Our target is Cmr5, a CRISPR type III-B/RAMP module-associated protein from Gammaproteobacteria; the sequence used here may be only one domain of it.

Target sequence: MAQLISQQRAAFALRHMEQALRHTPEKQRQIRTVANSIPAQIQRTGLGQTLAFALSKQGKSDGAGWTYLYELLQEWLCQEQQIYRGGTLMASLCQGDIRHYQQAQAEALALLVWVRKFARAMLESSASKERG

Where on Cmr5 does the binder sit? It lies across helices at two places in the chain. One stretch runs from Met1 to Arg22, the other from Trp114 to Met122. The surface is mixed: Leu14, Leu21, Trp114, Phe118 and Met122 are greasy, Glu18 is acidic, and Arg15, Arg22, Lys117 and Arg120 are basic. The binder is a minibinder of 84 residues, and it is our first template.

Starting binder sequence: SSSDKSKEEVIKKIAEYLKEILGFSDDIHGVLLKMLKKHDPDLVLRVLAEIIDSPAFEFENEEDADIFGELKKLLKEADDDDDD

The two are predicted to dock like this:
């Protein structure tokens, strides 16, 4: 069971990071930056506070990565894994019980291992390496 | 370039071995082949490196472990050609 779900997480993450390559280099850099930091933020402040922060960044010039990761987690948790059914991810977390919240947080962290790996491998970085 | 074609050949060989020998998901195999048609082979090699580096792969017998070792060598050889 864990082996099958791990392959599903990897495939989902890979498809999303491949789709992210269609965005501008700046948006790719923002997605990469958030993918690198969001697992630790979830572990430090919890899934709910992290998602609320991501929503607060919508529409802002430095918010594209947070919006991308919020939507990615919403698709995974609400559509693919159906830990929550219907509605938005944030509304579901606020209305759900502690067992579903703990399950959602654990599953989000497991997915983000792959998201971080592929973002690092594929997306535009903020630093260019020069060989002189 | 001829280096890119050699990398494409290695990528396809590795993807097929992952599918047939290691129980690698058809979803990931299909995505990798699609990416090879659309993107720089170096990007696909980096993705393969992350997949192969995962501790999730377990081998049931010594033959599969030997094949996996050969796949890692092929990946490193294709990556090293880019530095020349």

Everything here, structures and binding changes alike, is computed; nothing has been measured.

What happens if the binder's loop before helix 2 takes p.Gly23Lys, and the loop after helix 3 takes p.Pro55Glu? The mutant is predicted to bind about as well, so the template stays. Gly23 only grazes the target's Gln7, and Lys23 merely adds a light touch on Gln3. Residue 55 has no steady contact before or after. Little changes at the interface, which fits the flat result.

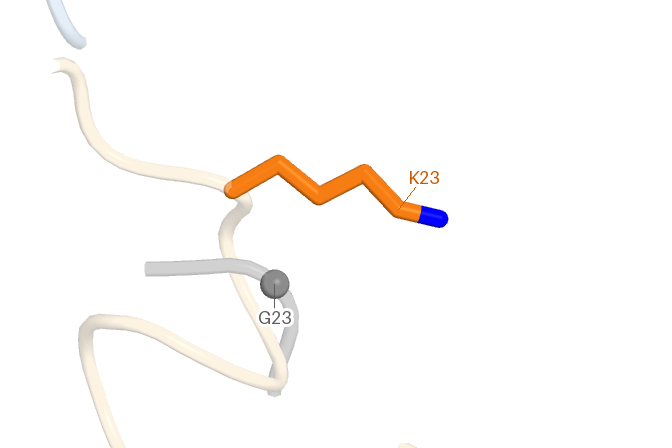
Close-up of p.Gly23Lys, with the old side chain in gray and the new one in orange; no target residue (these are blue in the close-ups) is near enough to be drawn. Only one of the repeated predictions is pictured each time, with dashes for its possible hydrogen bonds; the discussion ignores those that don't recur across predictions.

Now consider p.His39Lys, in the loop before helix 3, with p.Val47Ala, on helix 3. How does this pair fare? It is predicted to bind worse, and the template is kept. In the template, His39 hydrogen-bonds to the target's Glu18, while Val47 lies against Leu14, Phe118 and Met122. The model gives no reliable placement for the mutant. Alanine is smaller than valine and probably fills that greasy spot less well, but the pair can't be separated.

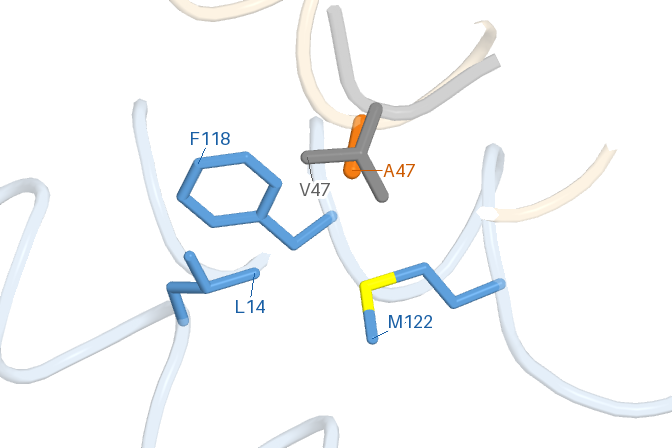
Close-up of p.Val47Ala, with the target's Leu14, Phe118 and Met122.

What if helix 2 takes an acid, p.Val31Glu, while helix 3 takes p.Leu43Met? By the model, this mutant is more likely to bind, and it becomes the template. Glu31 still lies against the target's Leu14 and Arg15, as Val31 did, and Met43 keeps Leu21 and Met122. The acid's charge may suit Arg15, although Glu18 close by is a like charge.

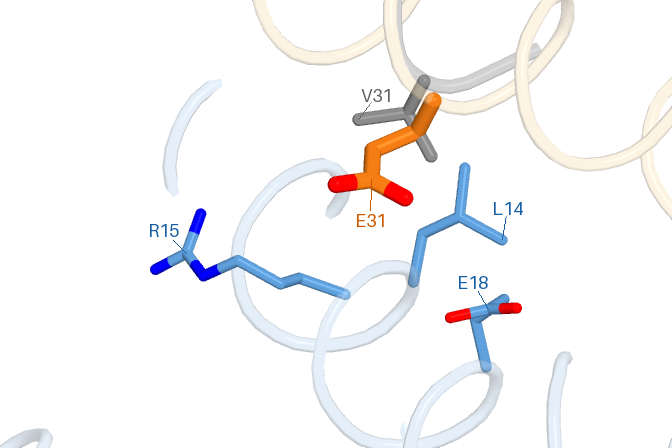
Close-up of p.Val31Glu, with the target's Leu14, Arg15 and Glu18.

Does it matter if helix 1 takes p.Ile21Val and the start of helix 2 takes p.Asp27Ala? The prediction barely moves, and the template stands. Residue 21 has no steady contact with the target in either form, and residue 27 only brushes Ala11 in both. The binder's Phe24 does lose its contact with Gln7, apparently at little cost.

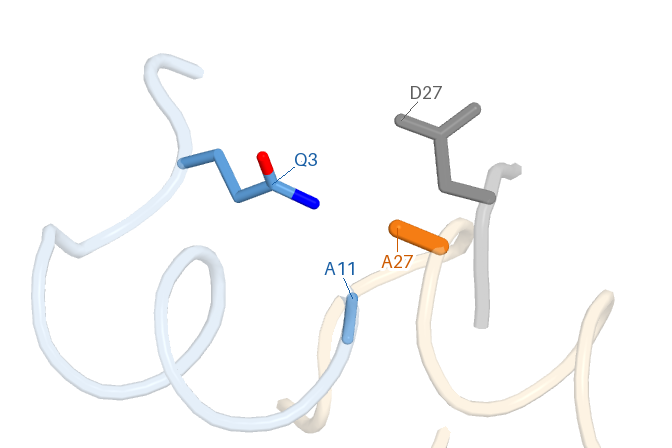
Close-up of p.Asp27Ala, with the target's Gln3 and Ala11.

Suppose the loop residue takes a large ring, p.Ser25Tyr, and its neighbor on helix 2 is trimmed, p.Ile28Val. Better or worse? The mutant is predicted to bind worse, and it is set aside. Tyr25 settles on the target's Gln7, where Ser25 had only a light touch. Val28 keeps Ala11 but loses Gln7, perhaps because it is shorter than isoleucine. Which substitution costs more is unknown.

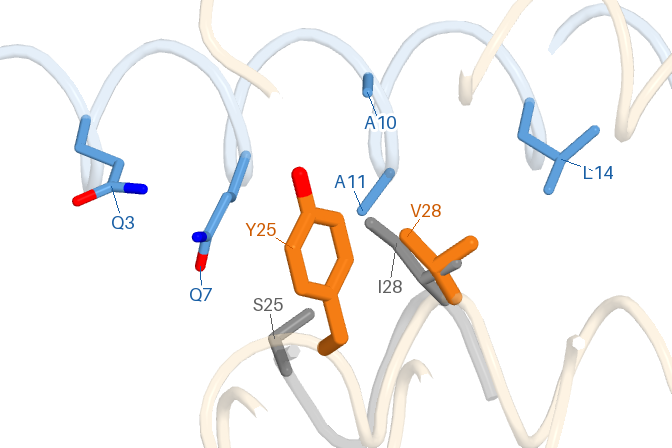
Close-up of p.Ile28Val and p.Ser25Tyr, with the target's Gln3, Gln7, Ala10, Ala11 and Leu14.

What follows from four substitutions at once: p.Arg46Pro on helix 3, and p.Ser54Val, p.Ala56Tyr and p.Phe57Leu in the loop after it? This mutant is much less likely to bind, by the model, and the template remains. There, Arg46's side chain hydrogen-bonds to the backbone of the target's Ala121, Ser54 and Phe57 rest on Trp114, and Phe57 also meets Gln7. No placement of the mutant can be trusted. Proline's side chain cannot make Arg46's hydrogen bond, a likely part of the loss.

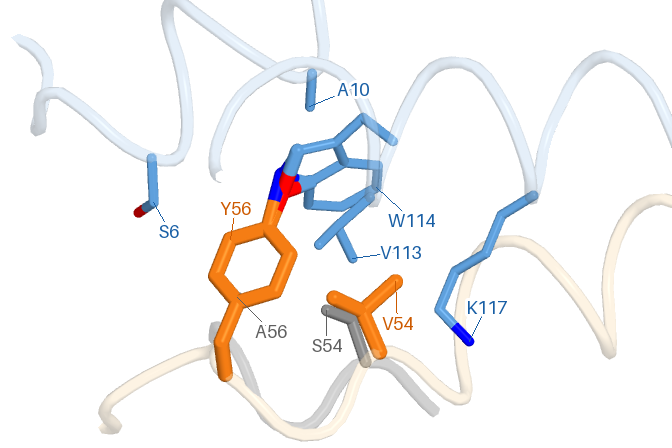
Close-up of p.Ser54Val and p.Ala56Tyr, with the target's Ser6, Ala10, Val113, Trp114 and Lys117.

Can Phe24 gain a hydroxyl, p.Phe24Tyr, while helix 2 takes p.Leu32Ala? The pair is predicted to bind worse, so nothing carries forward. Tyr24 still sits on the target's Gln7. Ala32 gives up a faint touch on Leu14, as its smaller size would suggest. Elsewhere, Glu31 loses Arg15 and Val47 loses Leu14.

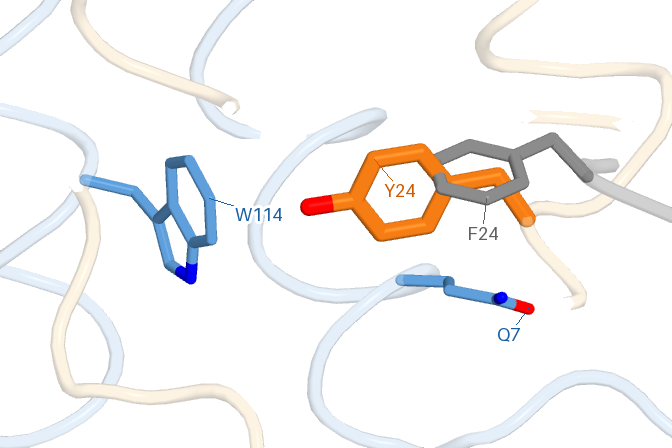
Close-up of p.Phe24Tyr, with the target's Gln7 and Trp114.

What if position 32 takes a longer side chain instead, p.Leu32Met, along with p.Arg46Leu? Predicted binding drops sharply, and the template holds. Leu32 had little contact to lose, whereas Arg46 holds the backbone of the target's Ala121. Leucine cannot form that hydrogen bond, which plausibly hurts, though the mutant's own pose is uncertain.

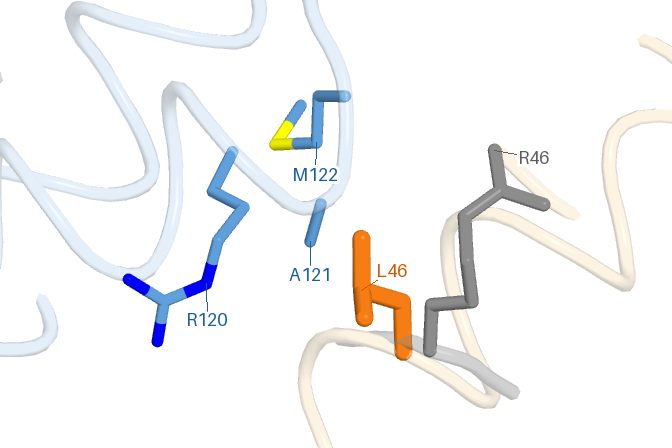
Close-up of p.Arg46Leu, laid onto the earlier design's pose, with the target's Arg120, Ala121 and Met122.

How about reshuffling charge and grease, with p.Asp27Lys, p.Met35Lys and p.Lys38Leu on helix 2, and p.Phe57His in the later loop? The mutant is predicted to bind far worse, and the template is unchanged. Met35 lies against the target's Leu14, Glu18 and Met122, and Lys38 forms a salt bridge with Glu18. Leucine has no charge to offer Glu18, one probable cost among four changes, none of them confidently placed.

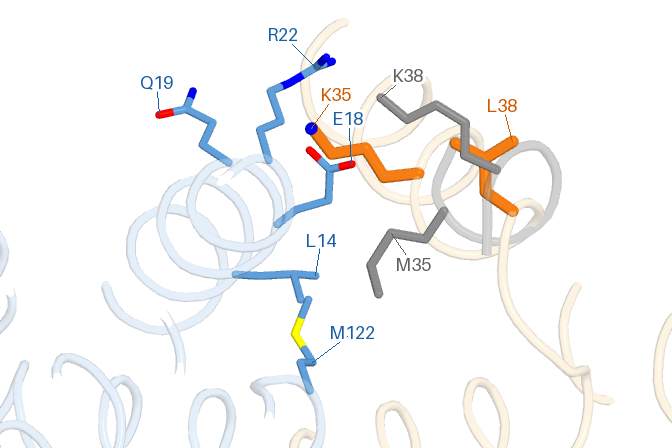
Close-up of p.Met35Lys and p.Lys38Leu, laid onto the earlier design's pose, with the target's Leu14, Glu18, Gln19, Arg22 and Met122.

What comes of p.Ile28Leu on helix 2 paired with p.Glu50Arg on helix 3? By the model, this mutant is much less likely to bind, and the template stays. Glu50 forms salt bridges with the target's Lys117 and Arg120. Arginine there would face like charges, which may well explain much of the fall, but no pose is reliable enough to show it.

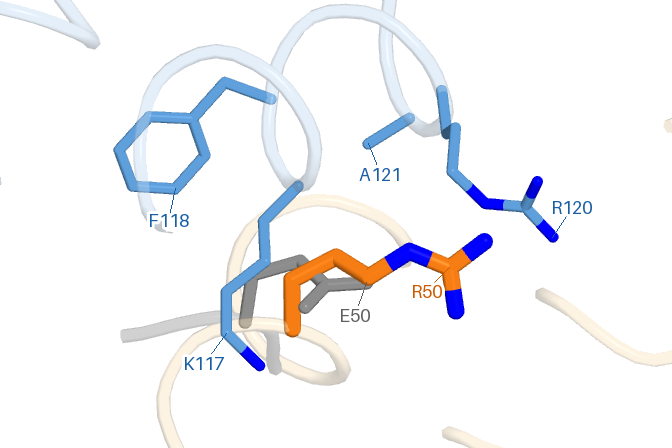
Close-up of p.Glu50Arg, with the target's Lys117, Phe118, Arg120 and Ala121.

And if p.Ile28Leu returns in other company, with p.Phe24Leu, p.Ser25Glu and p.Pro55Glu? Now the mutant is predicted to bind much better, and all four substitutions enter the template. Leu28 reaches the target's Gln7, Ala10 and Ala11. Glu25 rests on Leu4 and Gln7, and its backbone hydrogen-bonds to Gln7; being larger than serine, it can plausibly cover more surface. Leu24 keeps only a light touch on Gln7, and Glu55 has no steady contact. Elsewhere, Glu31 gains a salt bridge with Arg15, Asp53's backbone bonds to Lys117, and Ala56 meets Trp114. The credit belongs to the group.

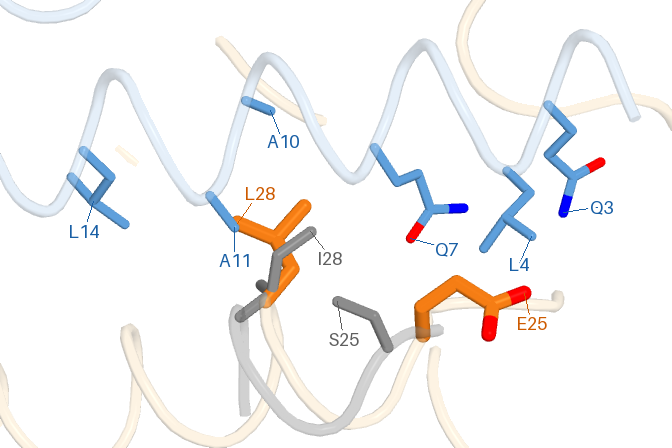
Close-up of p.Ile28Leu and p.Ser25Glu, with the target's Gln3, Leu4, Gln7, Ala10, Ala11 and Leu14.

Can helix 3 carry a charge at position 47, p.Val47Arg, alongside p.Ser54Asn in the loop? Predicted binding falls steeply, so the template is kept. Val47 sits among the target's Leu14, Phe118 and Met122, and Ser54 touches Trp114. A charged side chain probably suits those greasy neighbors poorly. The model does not settle on a pose.

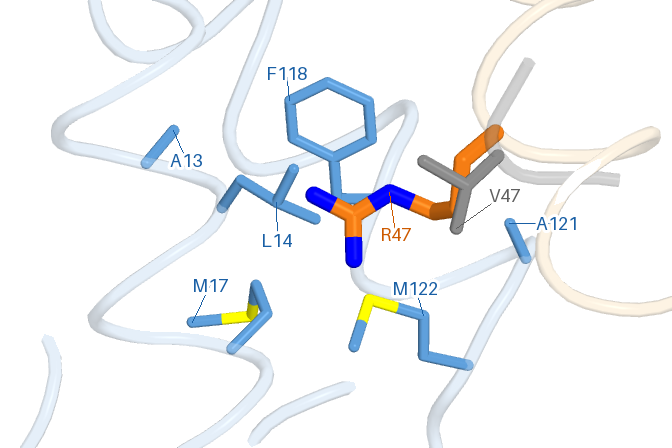
Close-up of p.Val47Arg, laid onto the earlier design's pose, with the target's Ala13, Leu14, Met17, Phe118, Ala121 and Met122.

What if Glu31 becomes aromatic, p.Glu31Phe, together with p.Ile51Leu on helix 3 and p.Asp53Gly and p.Glu58Gln in the loop? The mutant is much less likely to bind, by the model, and it goes no further. Glu31 has a salt bridge with the target's Arg15, which uncharged phenylalanine cannot make. Ile51 rests on Trp114 and Phe118, while the backbones of Asp53 and Glu58 bond to Lys117 and Gln3. With the mutant's pose unclear, the blame stays shared.

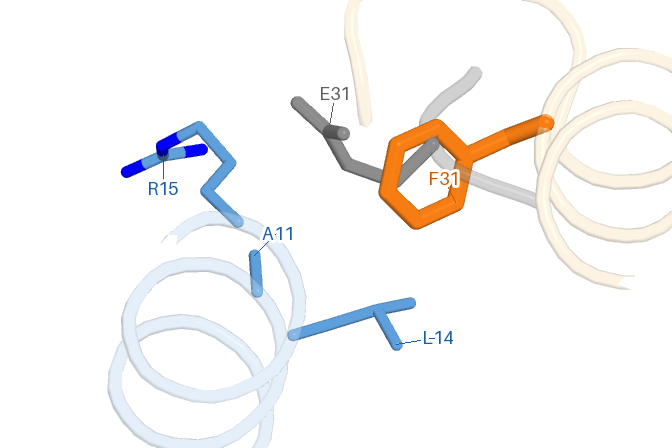
Close-up of p.Glu31Phe, laid onto the earlier design's pose, with the target's Ala11, Leu14 and Arg15.

Would an aromatic do at position 27 instead, p.Asp27Phe, with p.Asp84Glu at the chain's end? The mutant is predicted to bind about equally well, and the template does not change. Asp27 touches the target's Ala11 and pairs with Arg15. Phe27 gives up that charge pairing but spreads over Leu4, Gln7, Gln8 and Ala11, a trade that may roughly balance. Residue 84 loses only a faint touch on Gly132.

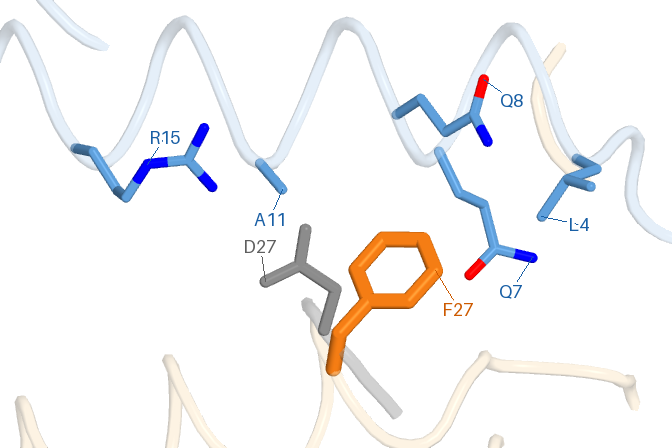
Close-up of p.Asp27Phe, with the target's Leu4, Gln7, Gln8, Ala11 and Arg15.

What do p.Lys38Pro on helix 2 and p.Arg46Trp on helix 3 do together? They make a mutant predicted to bind far worse, and the template survives. Lys38 pairs with the target's Glu18, and Arg46 bonds to Ala121's backbone. Proline has no charge for Glu18, a plausible loss, but the model cannot place the mutant with confidence.

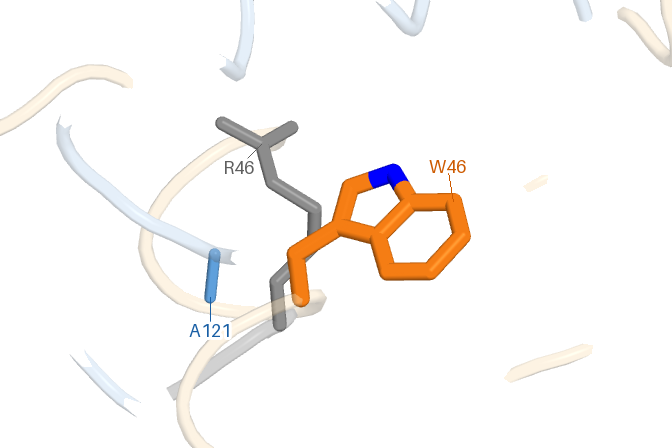
Close-up of p.Arg46Trp, with the target's Ala121.

Are gentler swaps tolerated: p.Glu25Asp, p.Arg46Lys, p.Val47Thr and p.Glu58Gln? Taken together, they leave the mutant much less likely to bind, by the model, and the template stands. Lys46 keeps the positive charge of Arg46, and Asp25 keeps the acid of Glu25. Thr47 is more polar than valine, so it may sit less comfortably beside the target's Leu14, Phe118 and Met122. No confident pose emerges to divide the blame.

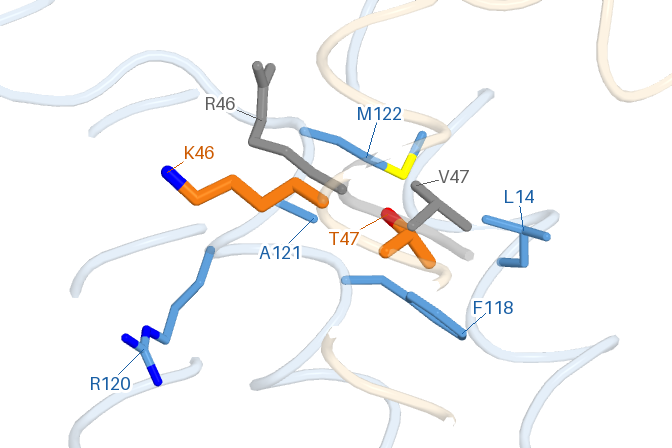
Close-up of p.Val47Thr and p.Arg46Lys, laid onto the earlier design's pose, with the target's Leu14, Phe118, Arg120, Ala121 and Met122.

What if two helix 2 residues change in kind, p.Asp27Glu and p.Met35Ile? The prediction is essentially level, and the template is retained. Glu27 keeps both Ala11 and the salt bridge with the target's Arg15. Ile35 holds Leu14 and swaps Met122 for Glu18, a modest change between two greasy side chains. Yet the backbone hydrogen bonds from Glu50 and Asp53 to Lys117, and from Glu58 to Gln3, disappear; the contacts don't explain why this costs so little.

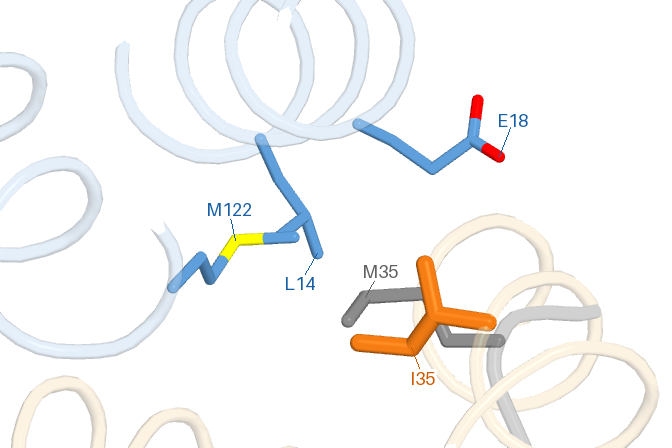
Close-up of p.Met35Ile, with the target's Leu14, Glu18 and Met122.

Does position 35 accept a ring, p.Met35Phe, when Arg46 is cut back, p.Arg46Ala? This mutant is predicted to bind far worse, and the template stays. Phe35 meets the same target residues as Met35, Leu14 and Met122. Ala46 still touches Ala121, but its small side chain cannot form the hydrogen bond, a likely cost. Asp27 also loses its salt bridge with Arg15, and Glu31 and Val47 lose Leu14.

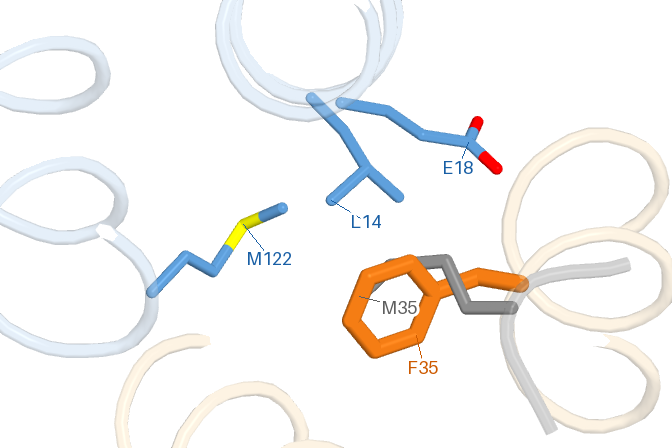
Close-up of p.Met35Phe, with the target's Leu14, Glu18 and Met122.

What happens when two side chains shrink, p.Leu22Gly in the loop before helix 2 and p.Ile51Val on helix 3? The mutant is predicted to bind better, and it becomes the template. Gly22's backbone now hydrogen-bonds to the target's Gln3, which Leu22 only grazed, and Glu25 gains a hydrogen bond to Gln3 too. Val51 keeps Phe118 but loses Trp114, and Glu31 loses Leu14. The new bonds to Gln3 may outweigh those losses.

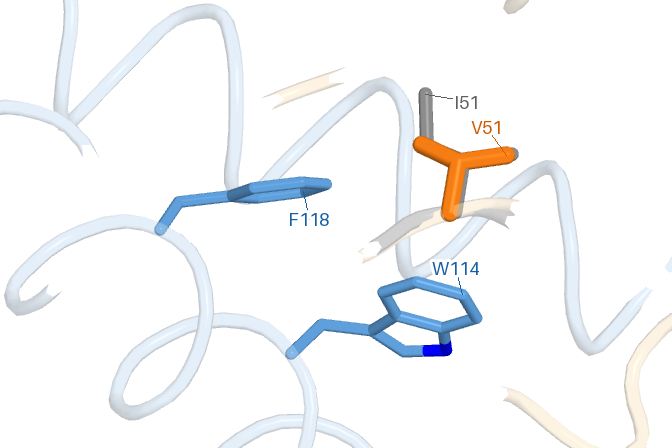
Close-up of p.Ile51Val, with the target's Trp114 and Phe118.

So which design is best overall? It is this latest template, predicted to bind much better than the starting one. It carries p.Leu22Gly, p.Phe24Leu, p.Ser25Glu, p.Ile28Leu, p.Val31Glu, p.Leu43Met, p.Ile51Val and p.Pro55Glu.

Final binder sequence: SSSDKSKEEVIKKIAEYLKEIGGLEDDLHGELLKMLKKHDPDMVLRVLAEVIDSEAFEFENEEDADIFGELKKLLKEADDDDDD

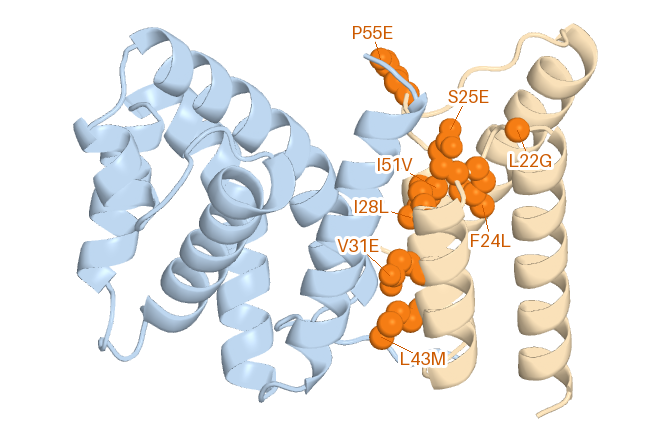
The whole final complex, with the target in pale blue, the binder in pale orange, and the side chains that differ from the start as orange spheres.

What, then, does this target want from a binder? The predictions favor a greasy center with charges matched around it. At position 47, facing Leu14, Phe118 and Met122, they favor valine; alanine, threonine and arginine all appear in weaker mutants. Position 35 seems to accept methionine or isoleucine, while phenylalanine and lysine appear only in much weaker company. At position 28, leucine belongs to a much better group, and valine to a worse pair.

Around that center, the favored charges are Lys38 for Glu18, Glu31 for Arg15, and Glu50 for Lys117. Replacing any of them with an uncharged or oppositely charged residue coincides with a steep predicted loss. Arg46, bonded to Ala121's backbone, looks hardest to replace: proline, leucine, tryptophan, lysine and alanine all come with large losses, though never alone. At the edge, Glu25 and Gly22 appear useful for reaching Gln3 and Gln7. Position 27 is more forgiving, with alanine, glutamate and phenylalanine all roughly neutral.

What is best avoided? Charge at position 47, a basic residue at 50, and loss of the arginine at 46. Since every mutant combines substitutions, each of these lessons is a strong hint rather than an isolated proof.